Mutations in a minibinder against a DinB-like domain-containing protein

The target was a DinB-like domain-containing protein from Bacteroidota.

Target sequence: MLSFVKRLDEQLLDIEAHVIDANVRTAEISAWNVGQQLEHLLIAMTGIMRGLQRGQMPHEARKSNELRDYAFTKKSFPRGAVQAPAVALPSDSPDTKSLKRLVLKTRNRLAGIMDIPSESMMNHPILDWMTRDECIEFMTIHNDHHLAIIRDILRLRSA

Starting binder sequence: MKVYDSLKEFFKELYELVKDDPNINLKDLFDLIEKLDKEEGGVYVFNEKTGKYVSLSEILKDDDLFEDLAFGFFFEYYFDFGKKRYRKAQ

Predicted structure:
Amino acid sequence: MLSFVKRLDEQLLDIEAHVIDANVRTAEISAWNVGQQLEHLLIAMTGIMRGLQRGQMPHEARKSNELRDYAFTKKSFPRGAVQAPAVALPSDSPDTKSLKRLVLKTRNRLAGIMDIPSESMMNHPILDWMTRDECIEFMTIHNDHHLAIIRDILRLRSA
Amino acid sequence: MKVYDSLKEFFKELYELVKDDPNINLKDLFDLIEKLDKEEGGVYVFNEKTGKYVSLSEILKDDDLFEDLAFGFFFEYYFDFGKKRYRKAQ
């Protein structure tokens, strides 16, 4: 588990490094510009970590979930196949100041993630119930997915 | 001025306003709550855990308080409205 937390820290540095490129958009790659990709990631991580801190548990055995199984088996997330949860849809034009604030808040919240009890769970609106450790690994998978999209946006931009 | 006896009663009304829109995000919810607060000349909600009323204007000024309210609404009502099958681990 500590290796995934270290990976999340590295991904946050990568996210922060891309804030300067927030306005870059390549429509062939994504409807979202780089800033929107970054805001989505930061809100998604915040939502997962806040979900774990709510202390909820399922009343019955969790159901199977094909997308969750896919993500953990393949260590990847399919592009364009799943709509983001509404709460994590980005704003129209996130600026660099707001993105830097979100990075700082997310880093501070991540620093406390191992203090959350290992049995804690959150009910993700698309992936259903996940444990703390599943949430940590999922965040690395989800971050890799959107960081790869960001790299494609930047590599294929029109000058 | 409007007063809600609990977060549950506030969230039920809030849900009725947004239930047909599948794309409400954090900013949309903020703007809606701000509009409601202004239209009513102040909105207050009783927090059963603290035994105190909290104003929506105070919540909107504090990012962490707003995120607590908003994610509570999304997780408990917007994504899975009406379900009573959850229990808290604490």

All structures and binding effects described here were computed, and experiments would be needed to confirm them.

In trial 1, the model indicated that Tyr86Trp weakened the interface with the target. Neither tyrosine nor the larger tryptophan made steady contact with the target from this binder loop position. The binder shifted in its pose, but the contacts did not explain the loss.

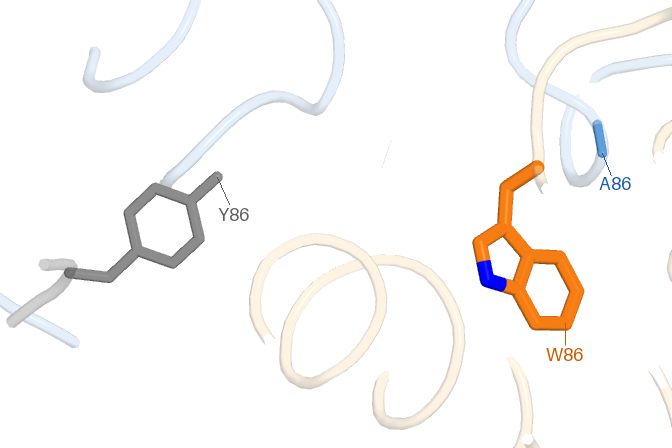
Tyr86Trp near target Ala86, with the old binder laid onto the new pose, the old side chain in gray, the new one in orange and target residues in blue. In every panel, a dashed line is a polar contact in that particular model; the text counts only contacts that most of the models share.

In trial 2, Phe71Tyr appeared in the model to leave the binder worse at binding the target. Both rings, projecting from binder helix 4, lay against target Thr46, Gly47, Arg50 and Val87. Elsewhere, binder Glu67 gained a salt bridge to target Arg109, but binder Leu26, Asp63 and Glu76 lost their links to target Ile43, Arg101 and Gln56, respectively. The added hydroxyl may have fitted poorly in a close, largely nonpolar site and disturbed the surrounding contacts.

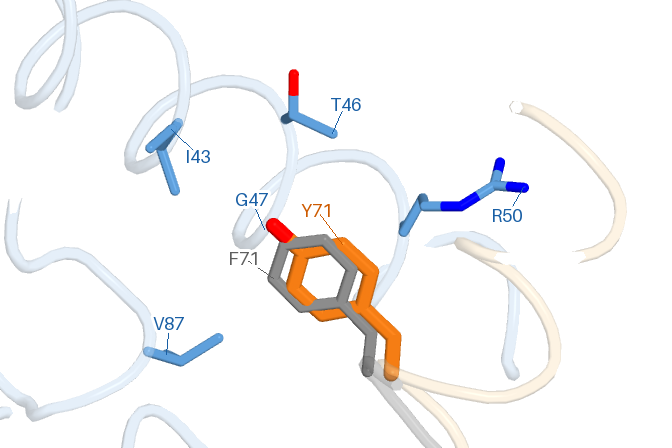
Phe71Tyr with target Ile43, Thr46, Gly47, Arg50 and Val87.

Trial 3 introduced Lys88Phe, and affinity was predicted to fall. The binder's loop lysine had no steady partner, and the phenylalanine only grazed target Ala81 and Val82. The pose moved, and although binder Glu67 gained a salt bridge to target Arg109, binder Asn25 lost both its packing and its backbone hydrogen bond with target Leu89. A marginal hydrophobic contact was apparently a poor exchange for that anchor.

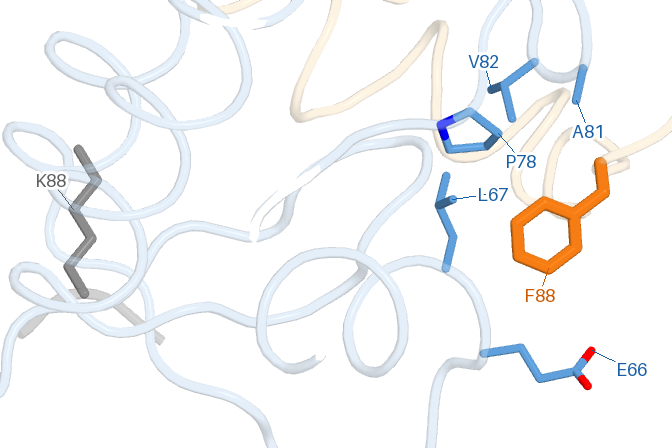
Lys88Phe with target Glu66, Leu67, Pro78, Ala81 and Val82, the old binder laid onto the new pose.

Trial 4 examined Ile24Phe+Gly72Met+Glu76Tyr, and the result was a large predicted loss relative to the baseline, the best design up to that point. The binder's loop residue Ile24 had lightly touched target Ala86 and Val87. In binder helix 4, Gly72 had brushed target Arg54, while Glu76 formed a salt bridge with that arginine and a hydrogen bond with target Gln56. The variant could not be placed reliably. Removing the acid and crowding Arg54 with larger side chains were plausible causes, but the mutations were not separated.

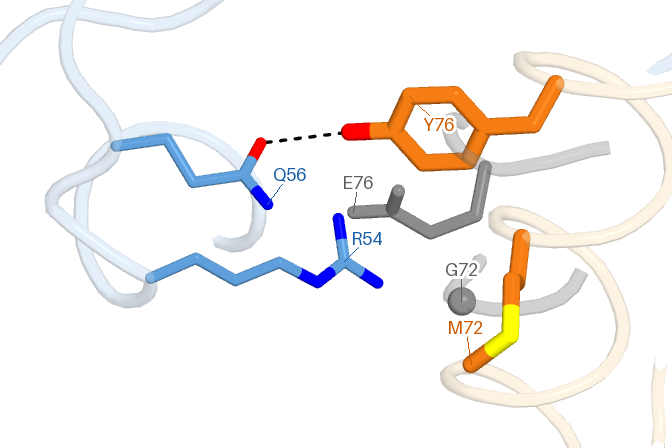
Glu76Tyr and Gly72Met with target Arg54 and Gln56.

In trial 5, Asn25Ser seemed to hurt predicted binding. From a binder loop, Asn25 had rested against target Leu89 and hydrogen-bonded to its backbone. The model found no dependable arrangement for the serine variant. Serine can also form hydrogen bonds, but it is shorter and may have been unable to reach the backbone or cover the leucine.

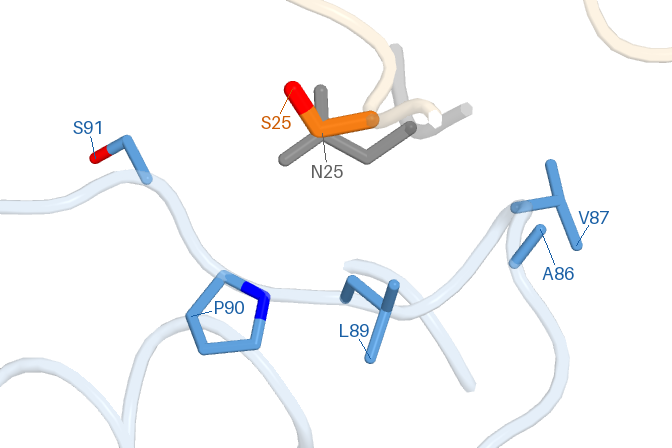
Asn25Ser with target Ala86, Val87, Leu89, Pro90 and Ser91.

In trial 6, the model flagged Asp63Ser as a possible affinity loss. Asp63, in binder helix 4, had formed salt bridges with target Arg101 and Lys105, whereas serine offered only a hydrogen bond to Lys105. The pose shifted, and the hydrogen bonds from binder Asn25 to target Leu89 and from binder Glu76 to target Gln56 disappeared. This basic patch of the target appeared to favor a full negative charge over a neutral polar group.

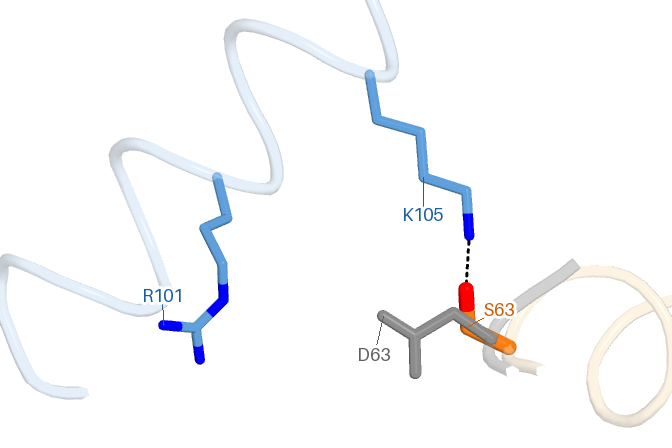
Asp63Ser with target Arg101 and Lys105.

In trial 7, the model indicated that Phe74Leu greatly weakened the interface. Phe74, in binder helix 4, had lain against target Val87, and with leucine there the complex had no trustworthy structure. Leucine is also hydrophobic, so the result suggested that the size or flat shape of the ring mattered, either for covering Val87 or for supporting the binder's own fold.

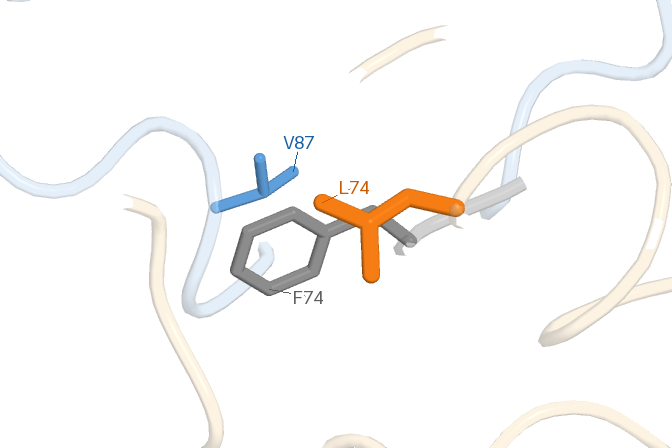
Phe74Leu with target Val87.

In trial 8, Asp64Glu+Phe71Gln+Ala89Met appeared in the model to leave the binder far worse at binding. Asp64, in binder helix 4, had paired with target Arg50 and Lys105, and its backbone had hydrogen-bonded to Arg50. Binder Phe71 had covered the patch around target Gly47, and the binder's loop residue Ala89 had no steady contact. No reliable complex emerged. Replacing a central ring with a flexible polar side chain was a likely contributor, although its effect was not isolated.

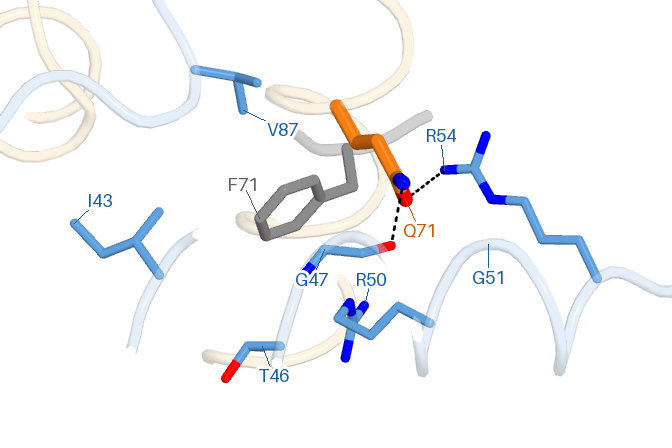
Phe71Gln with target Ile43, Thr46, Gly47, Arg50, Gly51, Arg54 and Val87.

Trial 9 introduced Asp68Tyr+Phe75Asn+Glu76His, and affinity was predicted to fall sharply. All three positions lay in binder helix 4. Asp68 and Glu76 had formed salt bridges with target Arg50 and Arg54, respectively, and Phe75 had sat against target Gly51 and Met122. The variant's position on the target was uncertain. It had given up both charge pairing and hydrophobic surface, and the share of each in the loss remained unknown.

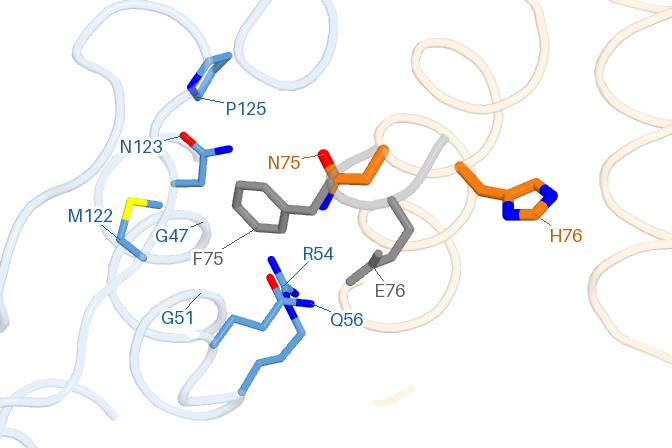
Phe75Asn and Glu76His with target Gly47, Gly51, Arg54, Gln56, Met122, Asn123 and Pro125.

Trial 10 examined Phe74His, and the result was a large predicted loss relative to the baseline. The model could not settle on a pose, so it was unclear whether the contact with target Val87 survived. Histidine retains a flat ring but is smaller and more polar than phenylalanine. Together with the leucine result, this suggested that neither aromaticity nor hydrophobicity alone was enough at this position.

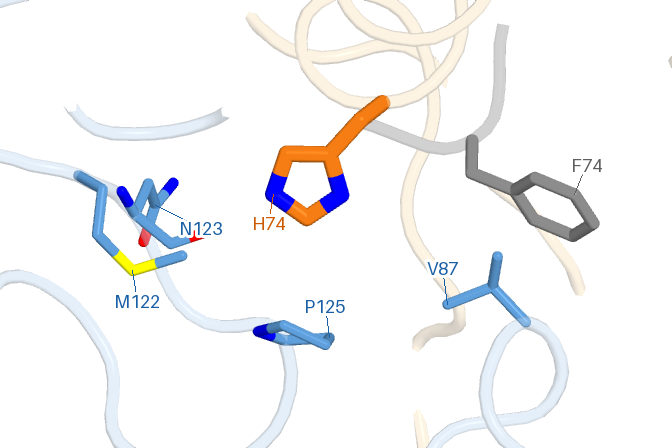
Phe74His with target Val87, Met122, Asn123 and Pro125, the variant laid onto the earlier design's pose.

In trial 11, Phe74Ile+Phe79Val+Ala89Leu seemed to hurt predicted binding severely. Binder Phe74 had met target Val87, and Phe79, in the loop after helix 4, had lain against target Pro85, Val87 and Pro125. Binder Ala89 had no steady partner. The variant yielded no credible pose. Small branched side chains probably could not replace the rings around Val87, consistent with the earlier results at position 74, but no single mutation could be blamed.

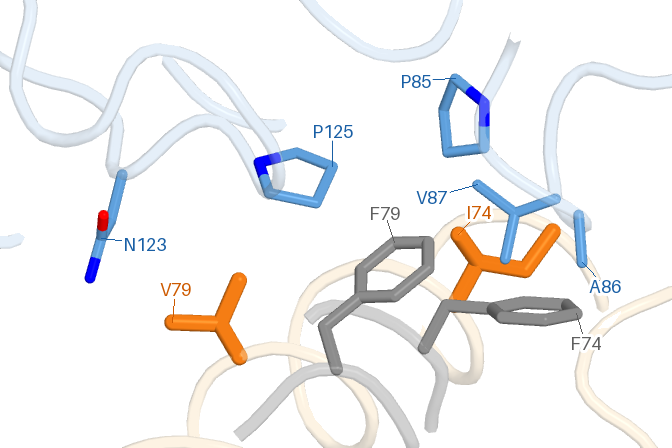
Phe79Val and Phe74Ile with target Pro85, Ala86, Val87, Asn123 and Pro125.

In trial 12, the model flagged Glu76Asp as a possible affinity gain. The shorter acid in binder helix 4 kept the salt bridge to target Arg54 and the hydrogen bond to target Gln56, while giving up the glutamate's packing against Arg54. Aspartate has fewer rotatable bonds and may have held the same charge in place at a lower cost in flexibility, though no new contact accounted for the gain. This variant became the baseline.

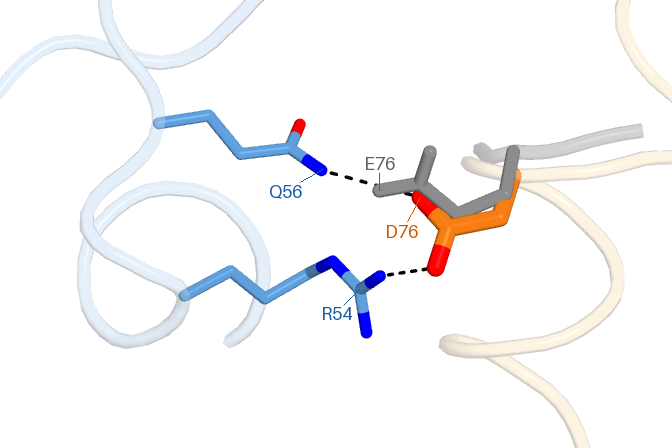
Glu76Asp with target Arg54 and Gln56.

In trial 13, the model indicated that Asn23Ala left the interface about as strong as before. The binder's loop asparagine had rested on target Leu89, while alanine made only faint contact with target Ala86 and Leu89. Unlike nearby binder Asn25, Asn23 had no hydrogen bond to the target to lose, which may explain the tolerance. The mutation was not kept.

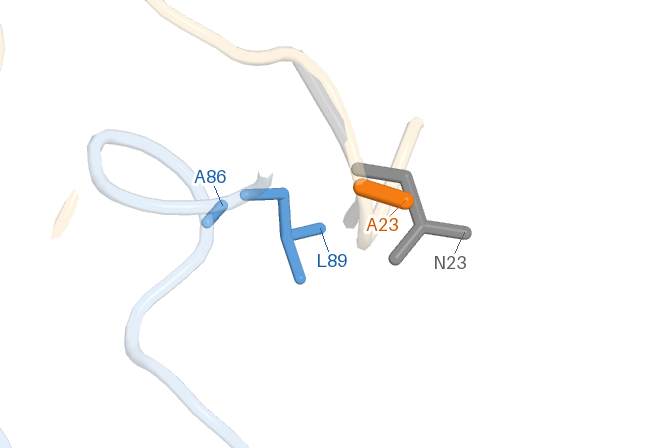
Asn23Ala with target Ala86 and Leu89.

In trial 14, Phe74Tyr appeared in the model to leave the binder better at binding the target. Tyrosine maintained the contact with target Val87, the pose shifted, and binder Asp76 lost its hydrogen bond to target Gln56. Unlike leucine, histidine and isoleucine, tyrosine preserved the six-membered aromatic ring, which probably explained why it was accepted. The contacts did not show why the hydroxyl helped. The new baseline carried Phe74Tyr+Glu76Asp.

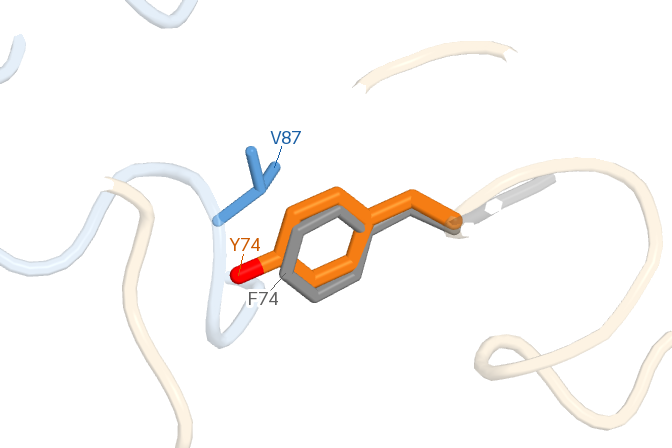
Phe74Tyr with target Val87.

Trial 15 introduced Leu7Gln+Ile24Phe+Tyr86Trp, and affinity was predicted to fall. Position 7, in binder helix 1, had no steady target contact with either residue, and Phe24 only skimmed target Ala86. In this baseline, binder Tyr86 lay against target Gln56 and Trp129, but tryptophan met target Ala86 instead. As the pose moved, binder Phe75 traded target Met122 for Arg50, and binder Phe81 reached target Gln83. Binder Tyr78 and Phe79 lost target Ala86 and Pro85, respectively. Tyr86Trp had been unfavorable alone in trial 1, making it a plausible contributor, although a polar residue at position 7 could also have unsettled the binder's fold.

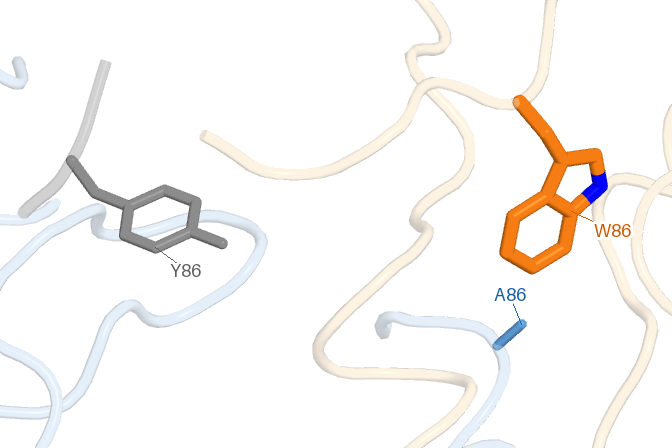
Tyr86Trp with target Ala86, the old binder laid onto the new pose.

Trial 16 examined Ile24Phe+Leu29Met+Ile33Leu, and the result was a predicted gain over the baseline. Binder Phe24 touched target Ala86 and Val87 only lightly, as isoleucine had, and positions 29 and 33 in binder helix 2 made no steady target contact before or after. The new contact arose between binder Lys27 and target Ser91. Repacking within the binder may have presented helix 2 more favorably, but no single mutation could be credited. Ile24Phe had also been part of two losing combinations, so those losses did not imply that it was harmful in itself. All three mutations entered the baseline.

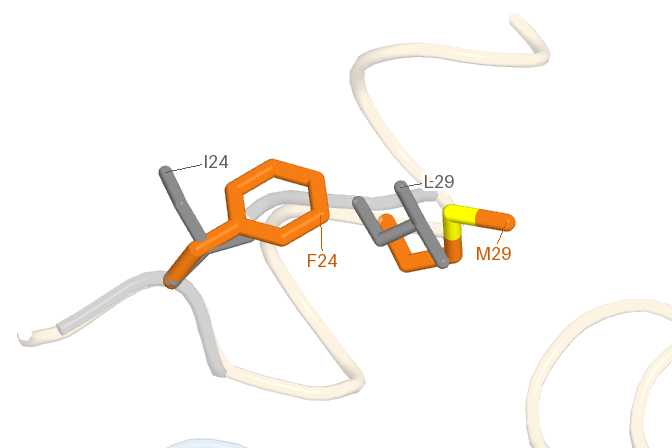
Ile24Phe and Leu29Met, with no target residue close enough to be drawn.

In trial 17, Asp5Asn seemed not to matter for predicted binding. This loop position near the binder's N-terminus had no steady contact with the target in either form. Removing a negative charge here had little apparent effect, unlike removing that of binder Asp63, which faced basic target residues. The baseline was retained.

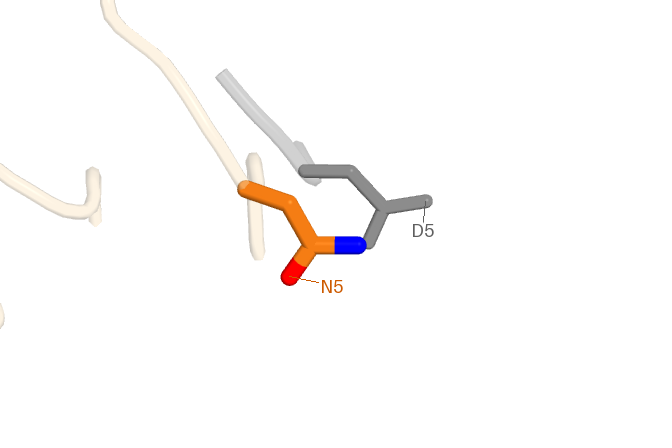
Asp5Asn, with no target residue close enough to be drawn.

In trial 18, the model flagged Phe24His+Lys27Leu+Glu67Lys as a possible large affinity loss. Binder Phe24 had grazed target Ala86 and Val87, and binder Lys27 had contacted target Ser91. Glu67, in binder helix 4, had lain along target Arg50 and formed salt bridges with it and with target Arg109. The variant could not be positioned with confidence. A lysine facing these arginines would be expected to turn attraction into repulsion, although the other two mutations may also have contributed.

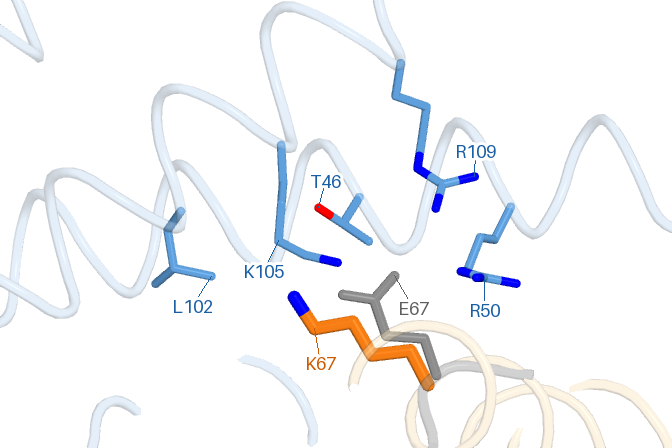
Glu67Lys with target Thr46, Arg50, Leu102, Lys105 and Arg109, the variant laid onto the earlier design's pose.

The best design overall was that of trial 16, carrying Ile24Phe+Leu29Met+Ile33Leu+Phe74Tyr+Glu76Asp. It was predicted to bind far better than the starting design, and its interface was modelled with confidence.

Final binder sequence: MKVYDSLKEFFKELYELVKDDPNFNLKDMFDLLEKLDKEEGGVYVFNEKTGKYVSLSEILKDDDLFEDLAFGFYFDYYFDFGKKRYRKAQ

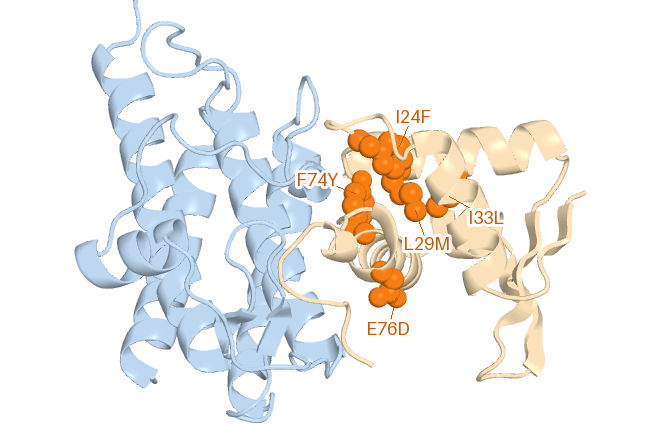
The whole final complex, with the target in pale blue, the binder in pale orange and the side chains that differ from the start as orange spheres.

The predictions favored a binder whose helix 4 combined aromatic packing with acidic side chains. Binder Phe71 covered target Thr46, Gly47, Arg50 and Val87, and Phe75 met target Gly51, Arg54 and Met122. Position 74, against target Val87, favored a six-membered ring, with tyrosine preferred to phenylalanine, the reverse of position 71. Binder Tyr78 and Phe79 extended this surface over target Pro85, Ala86, Val87 and Pro125. The target's basic residues were matched by binder acids: Asp63 with Arg101, Asp64 with Lys105, Glu67 with Arg50 and Arg109, Asp68 with Arg50, and the short Asp76 with Arg54.

At the edges, the predictions favored asparagine at binder position 25, hydrogen-bonded to the backbone of target Leu89 and Pro90, and tyrosine at position 86, against target Trp129. Binder Leu26 added hydrophobic contact with target Ile43 and Val87, and binder Arg85 paired with target Asp128, though neither was varied. The changes to avoid, according to the model, were smaller side chains in place of the interface rings, removal or reversal of charge opposite the basic residues, shortening of Asn25, and bulkier aromatic residues at binder positions 86 and 88. Several of these conclusions rested on combined mutations and were less certain than those from single ones.